Scientist: The surface this nanobody covers on thioredoxin runs across helices, strands and loops, mixing hydrophobic and charged side chains.

The target sequence is: MSDKIIHLTDDSFDTDVLKADGAILVDFWAEWCGPCKMIAPILDEIADEYQGKLTVAKLNIDQNPGTAPKYGIRGIPTLLLFKTVKWRQPKWVHCLKVS

The starting binder, numbered sequentially along its chain, is: ELQLVESGGGLVQAGGSLTVSCAASGFNYVVLLMGWSRQAPGKERELVAGIEVDVEIKYADTVKGRFTISRDNAKNTLYLQMNSLKPEDTAMYYCARKVISLSLPFSDKTYWGQGTQVTVSG

The predicted pose of the binder on its target:
């Protein structure tokens, strides 16, 4: 049931997030992060409820250390909402940081 | 805690225009939906306009072409521009936000303002 959540890597981030259609909510997390584990059930519920409207994705920052620094992430959990407007190229990535 | 405050309501003549605003305050949340609903006397609250996941805009059929929802994320404010107003648009207008709260305990929750009255005469 949590199969609706995309598990990102540093290599897949461009394709699965930046070039994807629609809105992508990305959870930056790590196994040692207690609060990250507390958010996980909420993200599972959101992924189910918003199927077709919002994609929920997770990036493990220990296994994939290359992406979080690009977005100025200094602590976890961090949730960023990515979206693109599809007129030409996805160069209007809108990022809403909450943490 | 997220707080929503509507403003800009009032009395306007039929055919006129009015903008209502909703200022939000608070932090540690991710916004999934922001929108406007209205409730006329003796009627159920109905969705008027919404922005889902900061991208997808939807309108009730009764207001399409006359109302425009927009937001200013820097001011944390949601707007509803209402044109070609009709007496049937008379109602209390409420803004709402559905959010993921990142303050413990974590939850998803819908917050509502207290409303602003729009009265269309004529």
């Amino acid at each position: 049931m949590s199969d609706k959540i995309i598990h990102l890597t540093d290599d897949s981030f461009d394709t699965d997030v930046l070039k994807a259609d629609g809105a992508i909510l990305v959870d930056f997390w790590a196994e040692w992060c207690g609060p990250c584990k507390m958010i996980a059930p909420i993200l599972d519920e959101i992924a189910d409820e918003y199927q077709g409207k919002l994609t929920v994705a997770k990036l493990n920052i220990d296994q994939n250390p290359g992406t979080a620094p690009k977005y100025g992430i200094r602590g976890i959990p961090t949730l960023l909402l990515f979206k693109t407007v599809k007129w030409r190229q996805p160069k209007w990535v809108h990022c809403l940081k909450v943490s | 805690e997220l707080q929503l405050v509507e403003s800009g309501g009032g009395l306007v003549q039929a055919g006129g225009s009015l903008t209502v605003s909703c200022a939000a305050s608070g932090f540690n949340y991710v916004v999934l939906l922001m929108g406007w609903s209205r409730q006329a006397p003796g009627k159920e609250r109905e969705l008027v306009a919404g922005i889902e996941v900061d991208v997808e805009i939807k309108y009730a059929d009764t207001v399409k072409g006359r109302f425009t929802i927009s937001r200013d994320n820097a001011k944390n404010t949601l707007y509803l521009q209402m044109n070609s107003l009709k007496p049937e648009d008379t109602a209390m207008y409420y803004c709402a936000r559905k959010v993921i709260s990142l303050s413990l305990p974590f939850s998803d929750k819908t917050y509502w303002g207290q409303g602003t009255q729009v009265t269309v005469s004529g």

Colleague: The structures and binding outcomes we discuss are all computed predictions, not measurements.

Scientist: Is binding enhanced by the D54E variant?

Colleague: No, it's predicted to be essentially unaltered. In CDR2, Asp54 makes a salt bridge and a backbone hydrogen bond with the target's Lys83. Glutamate loses both but still touches that lysine, so neither seems essential. Aspartate stays.

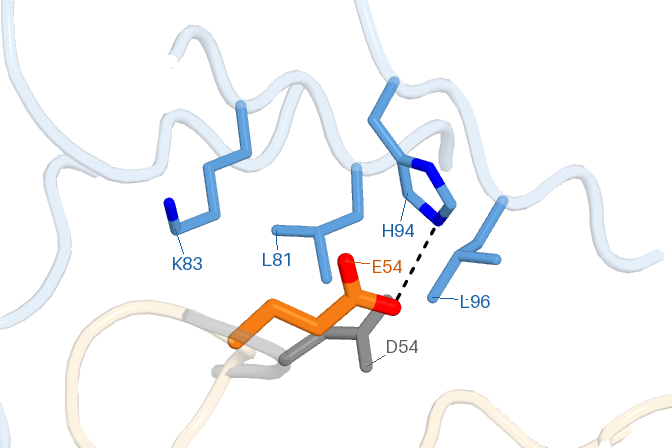
D54E near target Lys83, with the old side chain gray, the new one orange and target residues blue. Dashes in these pictures mark polar contacts in a single prediction; only those that persist from model to model count as bonds in the text.

Scientist: Is V53L worse at binding than the starting design?

Colleague: No, they're modelled as comparable, so valine stays. This CDR2 residue keeps the target's Ala23 and Leu54 but trades Tyr50 for Lys53, against which the binder's Glu52 no longer packs.

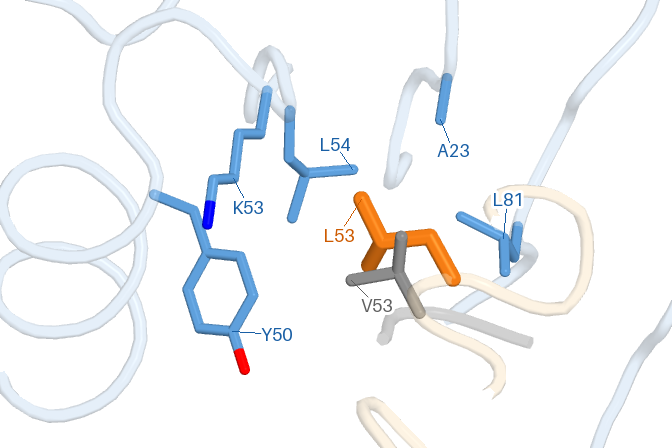
V53L among target Ala23, Tyr50, Lys53 and Leu54.

Scientist: I wonder whether S107R makes a weaker binder.

Colleague: Not weaker, just equivalent in the prediction. Either residue in this CDR3 position only grazes the target's Ile42, though the binder's Leu102 loses target Val98. Serine stays.

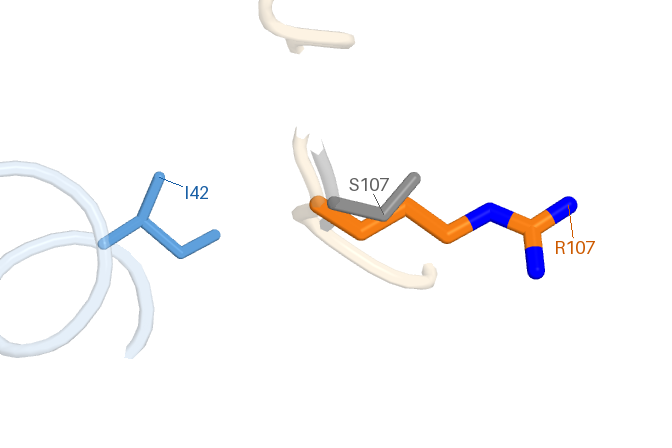
S107R beside target Ile42.

Scientist: Would L32W be preferred for engaging the target?

Colleague: No, the start is predicted to bind better. Leu32 in CDR1 rests against the target's helical Ile46 and Tyr50. Tryptophan cannot be placed reliably, perhaps because it is too bulky.

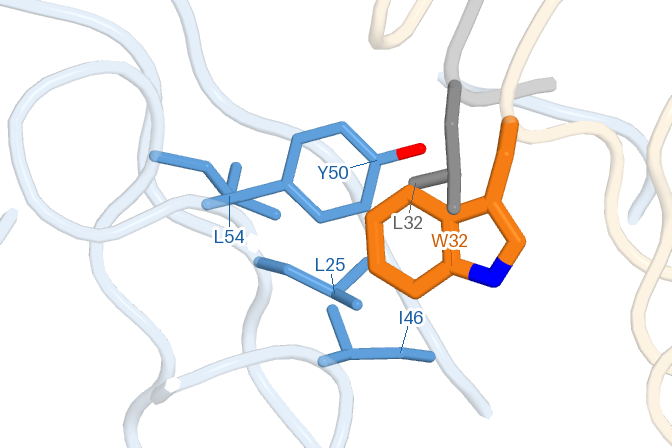
L32W near target Ile46 and Tyr50.

Scientist: Does V53I hold on more tightly?

Colleague: Seemingly not; its modelled grip stays similar. Isoleucine, branched like valine, keeps the target's Tyr50 and Leu54 but loses Ala23. We keep the starting design.

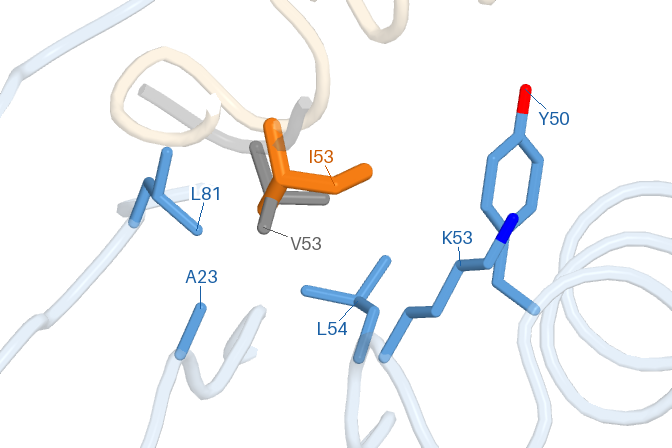
V53I among target Ala23, Tyr50 and Leu54.

Scientist: Is binding enhanced by V55G/F106P?

Colleague: Yes, predicted binding improves, and both changes carry forward. Glycine in CDR2 nearly gives up valine's contact with target Lys83. Proline in CDR3 keeps the target's Met38 and Ile39 but loses Pro35. Elsewhere, binder Val30 gains target Leu25, binder Val53 trades Ala23 for Leu81, and binder Asp54 reaches Lys53. The loops seem to resettle, but this pair alone can't tell us which change helps.

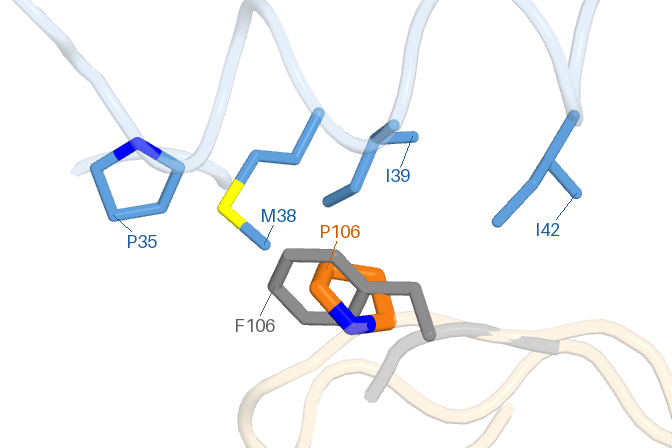
F106P beside target Pro35, Met38 and Ile39.

Scientist: On this background, is V53L worse than the best design so far?

Colleague: Yes, far worse in the prediction. Val53 now nestles against the target's Tyr50, Leu54 and Leu81, whereas leucine yields no dependable arrangement. The resettled loop may have less room for it.

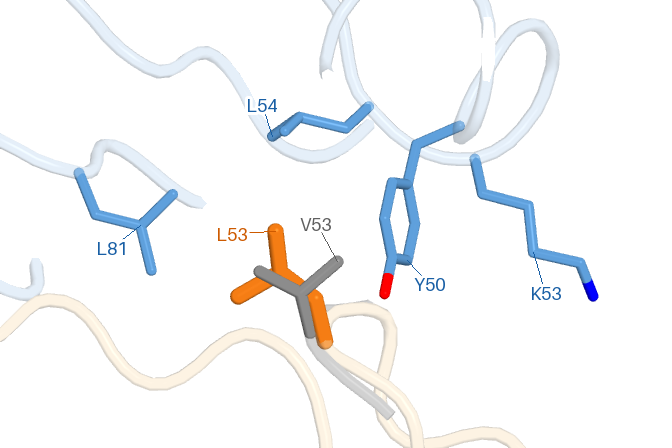
V53L among target Tyr50, Leu54 and Leu81.

Scientist: Can you tell me whether L32Y weakens binding?

Colleague: Yes, it's expected to be much weaker. Leucine lies against the target's Ile46 and Tyr50, while tyrosine's placement is uncertain. As with tryptophan, a large ring probably doesn't fit.

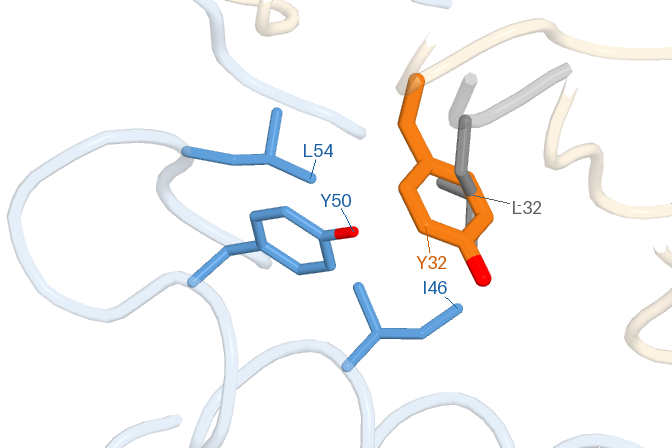
L32Y near target Ile46, Tyr50 and Leu54.

Scientist: Would D54I be preferred over the best design so far?

Colleague: No, aspartate is predicted to bind better. Isoleucine still touches target Lys53 but cannot keep the salt bridge. The binder's Glu56 also loses its bridge to that lysine, and its Val30 leaves target Leu25 and Val98. Negative charge seems useful here, consistent with glutamate being tolerated earlier.

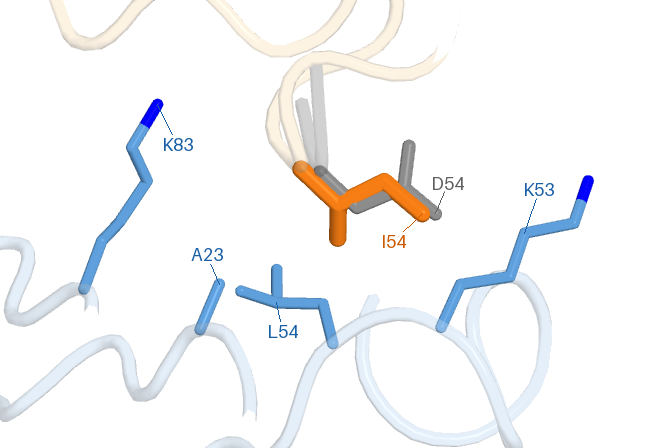
D54I near target Lys53 and Lys83.

Scientist: Does V30I hold the target more tightly?

Colleague: Seemingly yes, as modelled, and it carries forward. This CDR1 residue keeps the target's Leu79 and exchanges Leu25 and Val98 for His94 and Leu96. The binder's Asn28 and Ile100 also reach Leu96, and Asn28 hydrogen-bonds to the backbone of target Lys97. One extra carbon may fill this largely hydrophobic patch better.

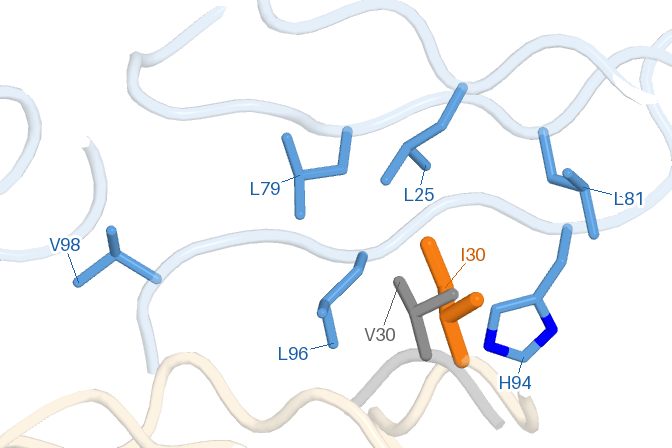
V30I among target Leu79, His94 and Leu96.

Scientist: Is binding enhanced by N28S?

Colleague: No, predicted binding is diminished. Serine, probably too short at this CDR1 position, only brushes target Leu96 and loses the hydrogen bond to Lys97. The binder's Leu102 also leaves target Pro77.

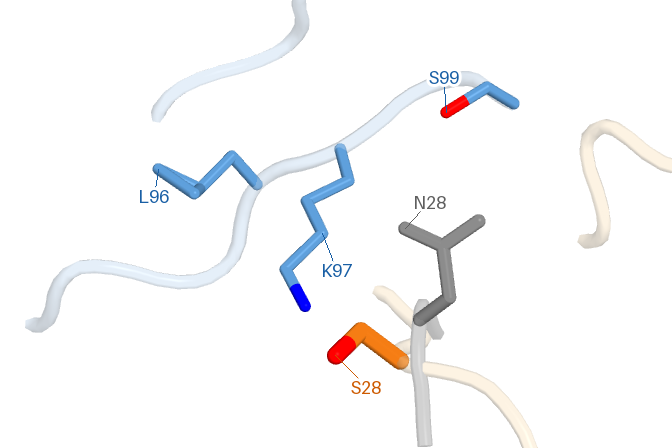
N28S beside target Leu96 and Lys97.

Scientist: Is I30T worse at binding than the best design so far?

Colleague: Yes, it's computed to be worse. Threonine touches the target's Val98 instead of Leu79, His94 and Leu96, and the contacts that binder Asn28 and Ile100 gained disappear. A small, polar side chain seems a poor partner for those leucines.

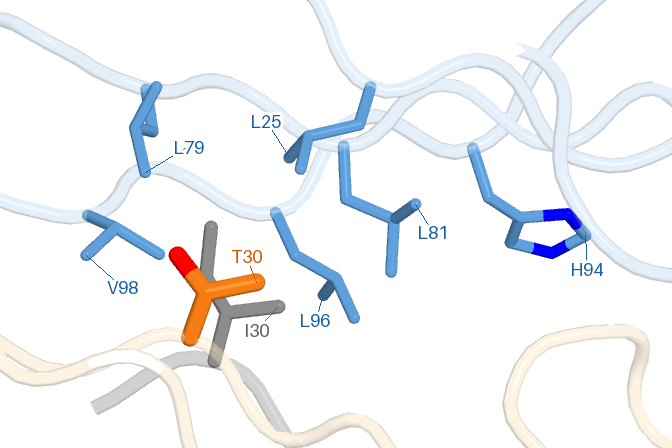
I30T among target Leu79, His94, Leu96 and Val98.

Scientist: With Ile30 in place, might V53L make a weaker binder?

Colleague: Yes, far weaker by prediction. Leucine keeps the target's Leu54 and a backbone hydrogen bond to Lys83, but loses Leu81. In CDR3, Leu102 loses target Pro77 and Asp108 loses target Ile42, suggesting that a local misfit shifts the wider interface.

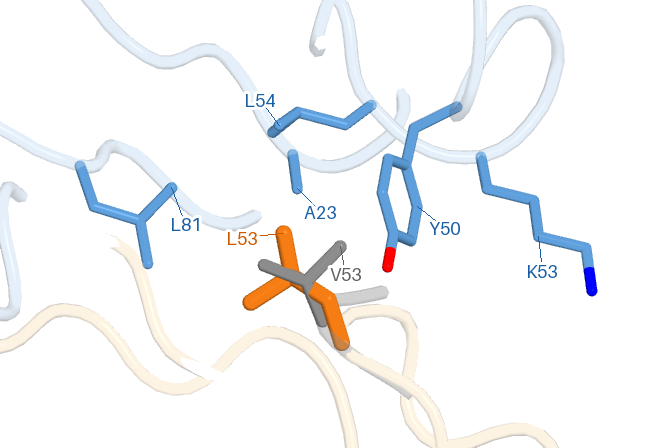
V53L near target Leu54 and Leu81.

Scientist: Would D54I/L102Y be preferred for engaging the target?

Colleague: No, the best design so far is predicted to bind far better. There, Asp54 touches target Lys53, and Leu102 sits among the target's Ile39, Pro77, Leu79, Leu96, Lys97 and Val98. The variant has no trustworthy placement. Tyrosine may crowd that site, but D54I was already unfavorable alone, so tyrosine's share is unclear.

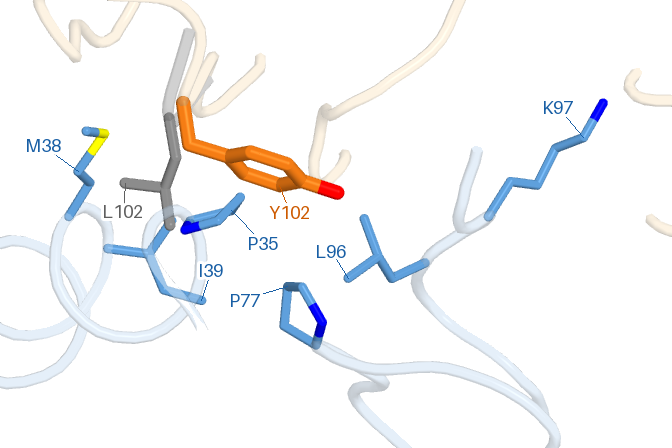
L102Y, with the old binder laid onto the new pose, near target Ile39, Pro77 and Leu96.

Scientist: Does I30W hold on more tightly?

Colleague: Seemingly not; its predicted grip loosens greatly. Isoleucine's fit against the target's Leu79, His94 and Leu96 gives way to an uncertain structure. The site appears to suit hydrophobic side chains of moderate size.

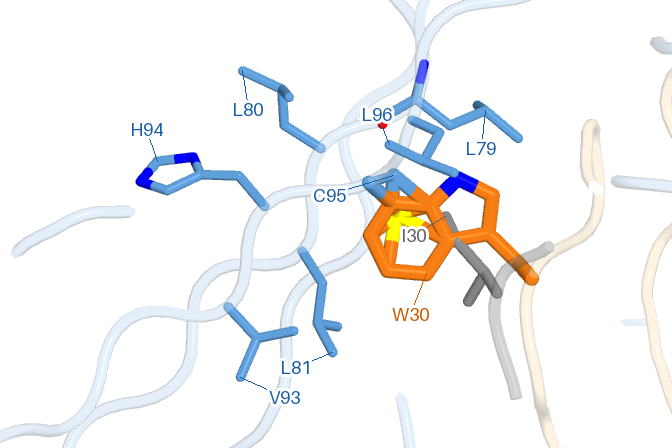
I30W among target Leu79, His94 and Leu96.

Scientist: Is binding enhanced by D108R?

Colleague: Yes, enhanced in the prediction, and we keep it. Asp108 in CDR3 touches the target's Ile42 but sits near the like charges of Glu45 and Glu49. Arginine forms salt bridges with both and lies against target Ile42 and Ile46. Turning repulsion into attraction plausibly outweighs the losses: binder Asn28's hydrogen bond, Ile30's contact with target His94, and Leu32's with target Ile46.

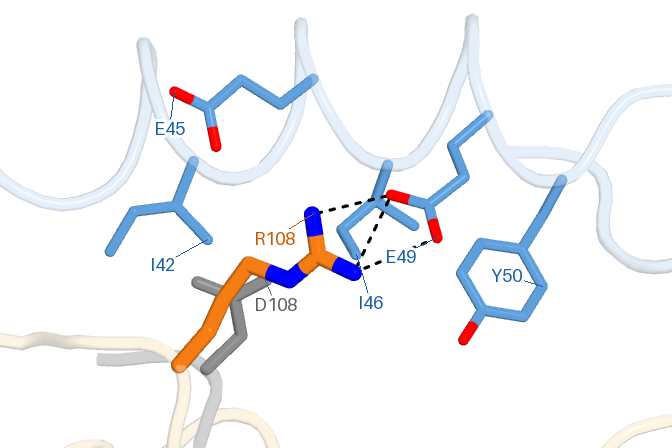
D108R beside target Ile42, Glu45, Ile46 and Glu49.

Scientist: Is G55V worse than the best design so far?

Colleague: Yes, it's modelled as worse, so glycine stays. Valine restores fuller contact with target Lys83, but the binder's Glu52 and Asp54 stop packing against target Lys53, and its Val53 loses target Leu81. This isolates a benefit from glycine, perhaps because its flexibility lets neighboring residues settle.

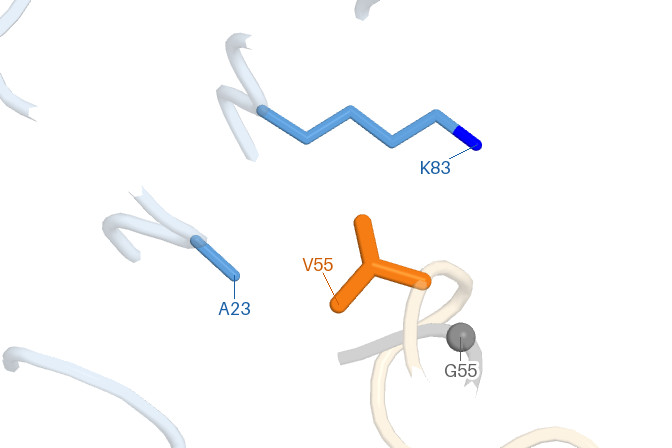
G55V near target Ala23 and Lys83.

Scientist: Which design is best overall?

Colleague: V30I/V55G/F106P/D108R, which is predicted to bind far better than the start, with moderate confidence in its interface.

Its sequence is: ELQLVESGGGLVQAGGSLTVSCAASGFNYIVLLMGWSRQAPGKERELVAGIEVDGEIKYADTVKGRFTISRDNAKNTLYLQMNSLKPEDTAMYYCARKVISLSLPPSRKTYWGQGTQVTVSG

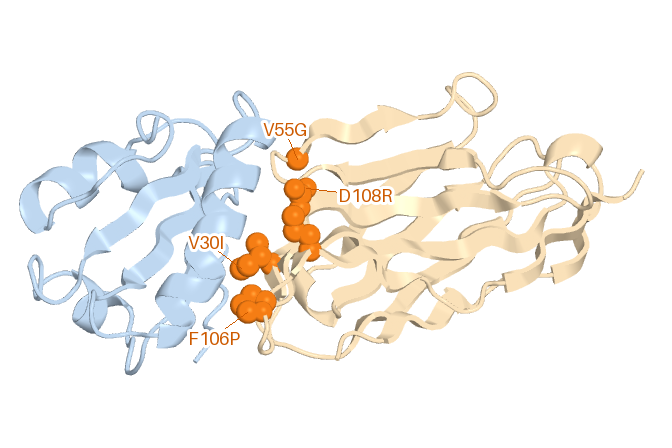
The final complex, with the target pale blue, the binder pale orange and side chains differing from the start as orange spheres.

Scientist: What does this target want from a binder?

Colleague: The predictions favor moderately sized hydrophobic side chains. Binder Ile30 meets the target's Leu25 and Leu79, Leu32 meets its Tyr50, and Val53 meets its Tyr50, Leu54 and Leu81. From CDR3, Ile100 covers target Ile46, Leu102 covers target Leu79, and Leu104 and Pro106 cover the helix around Met38, although proline's own contribution is untested.

They also favor complementary charges: binder Arg108 facing the target's Glu45 and Glu49, and binder Glu52, Asp54 and Glu56 around its Lys53. In the binder's loops, glycine is preferred to valine at 55, and asparagine to serine at 28. They argue against large aromatic rings at binder positions 30 and 32, threonine at 30, isoleucine in place of the acid at 54, and leucine at 53 once Gly55 and Pro106 are present.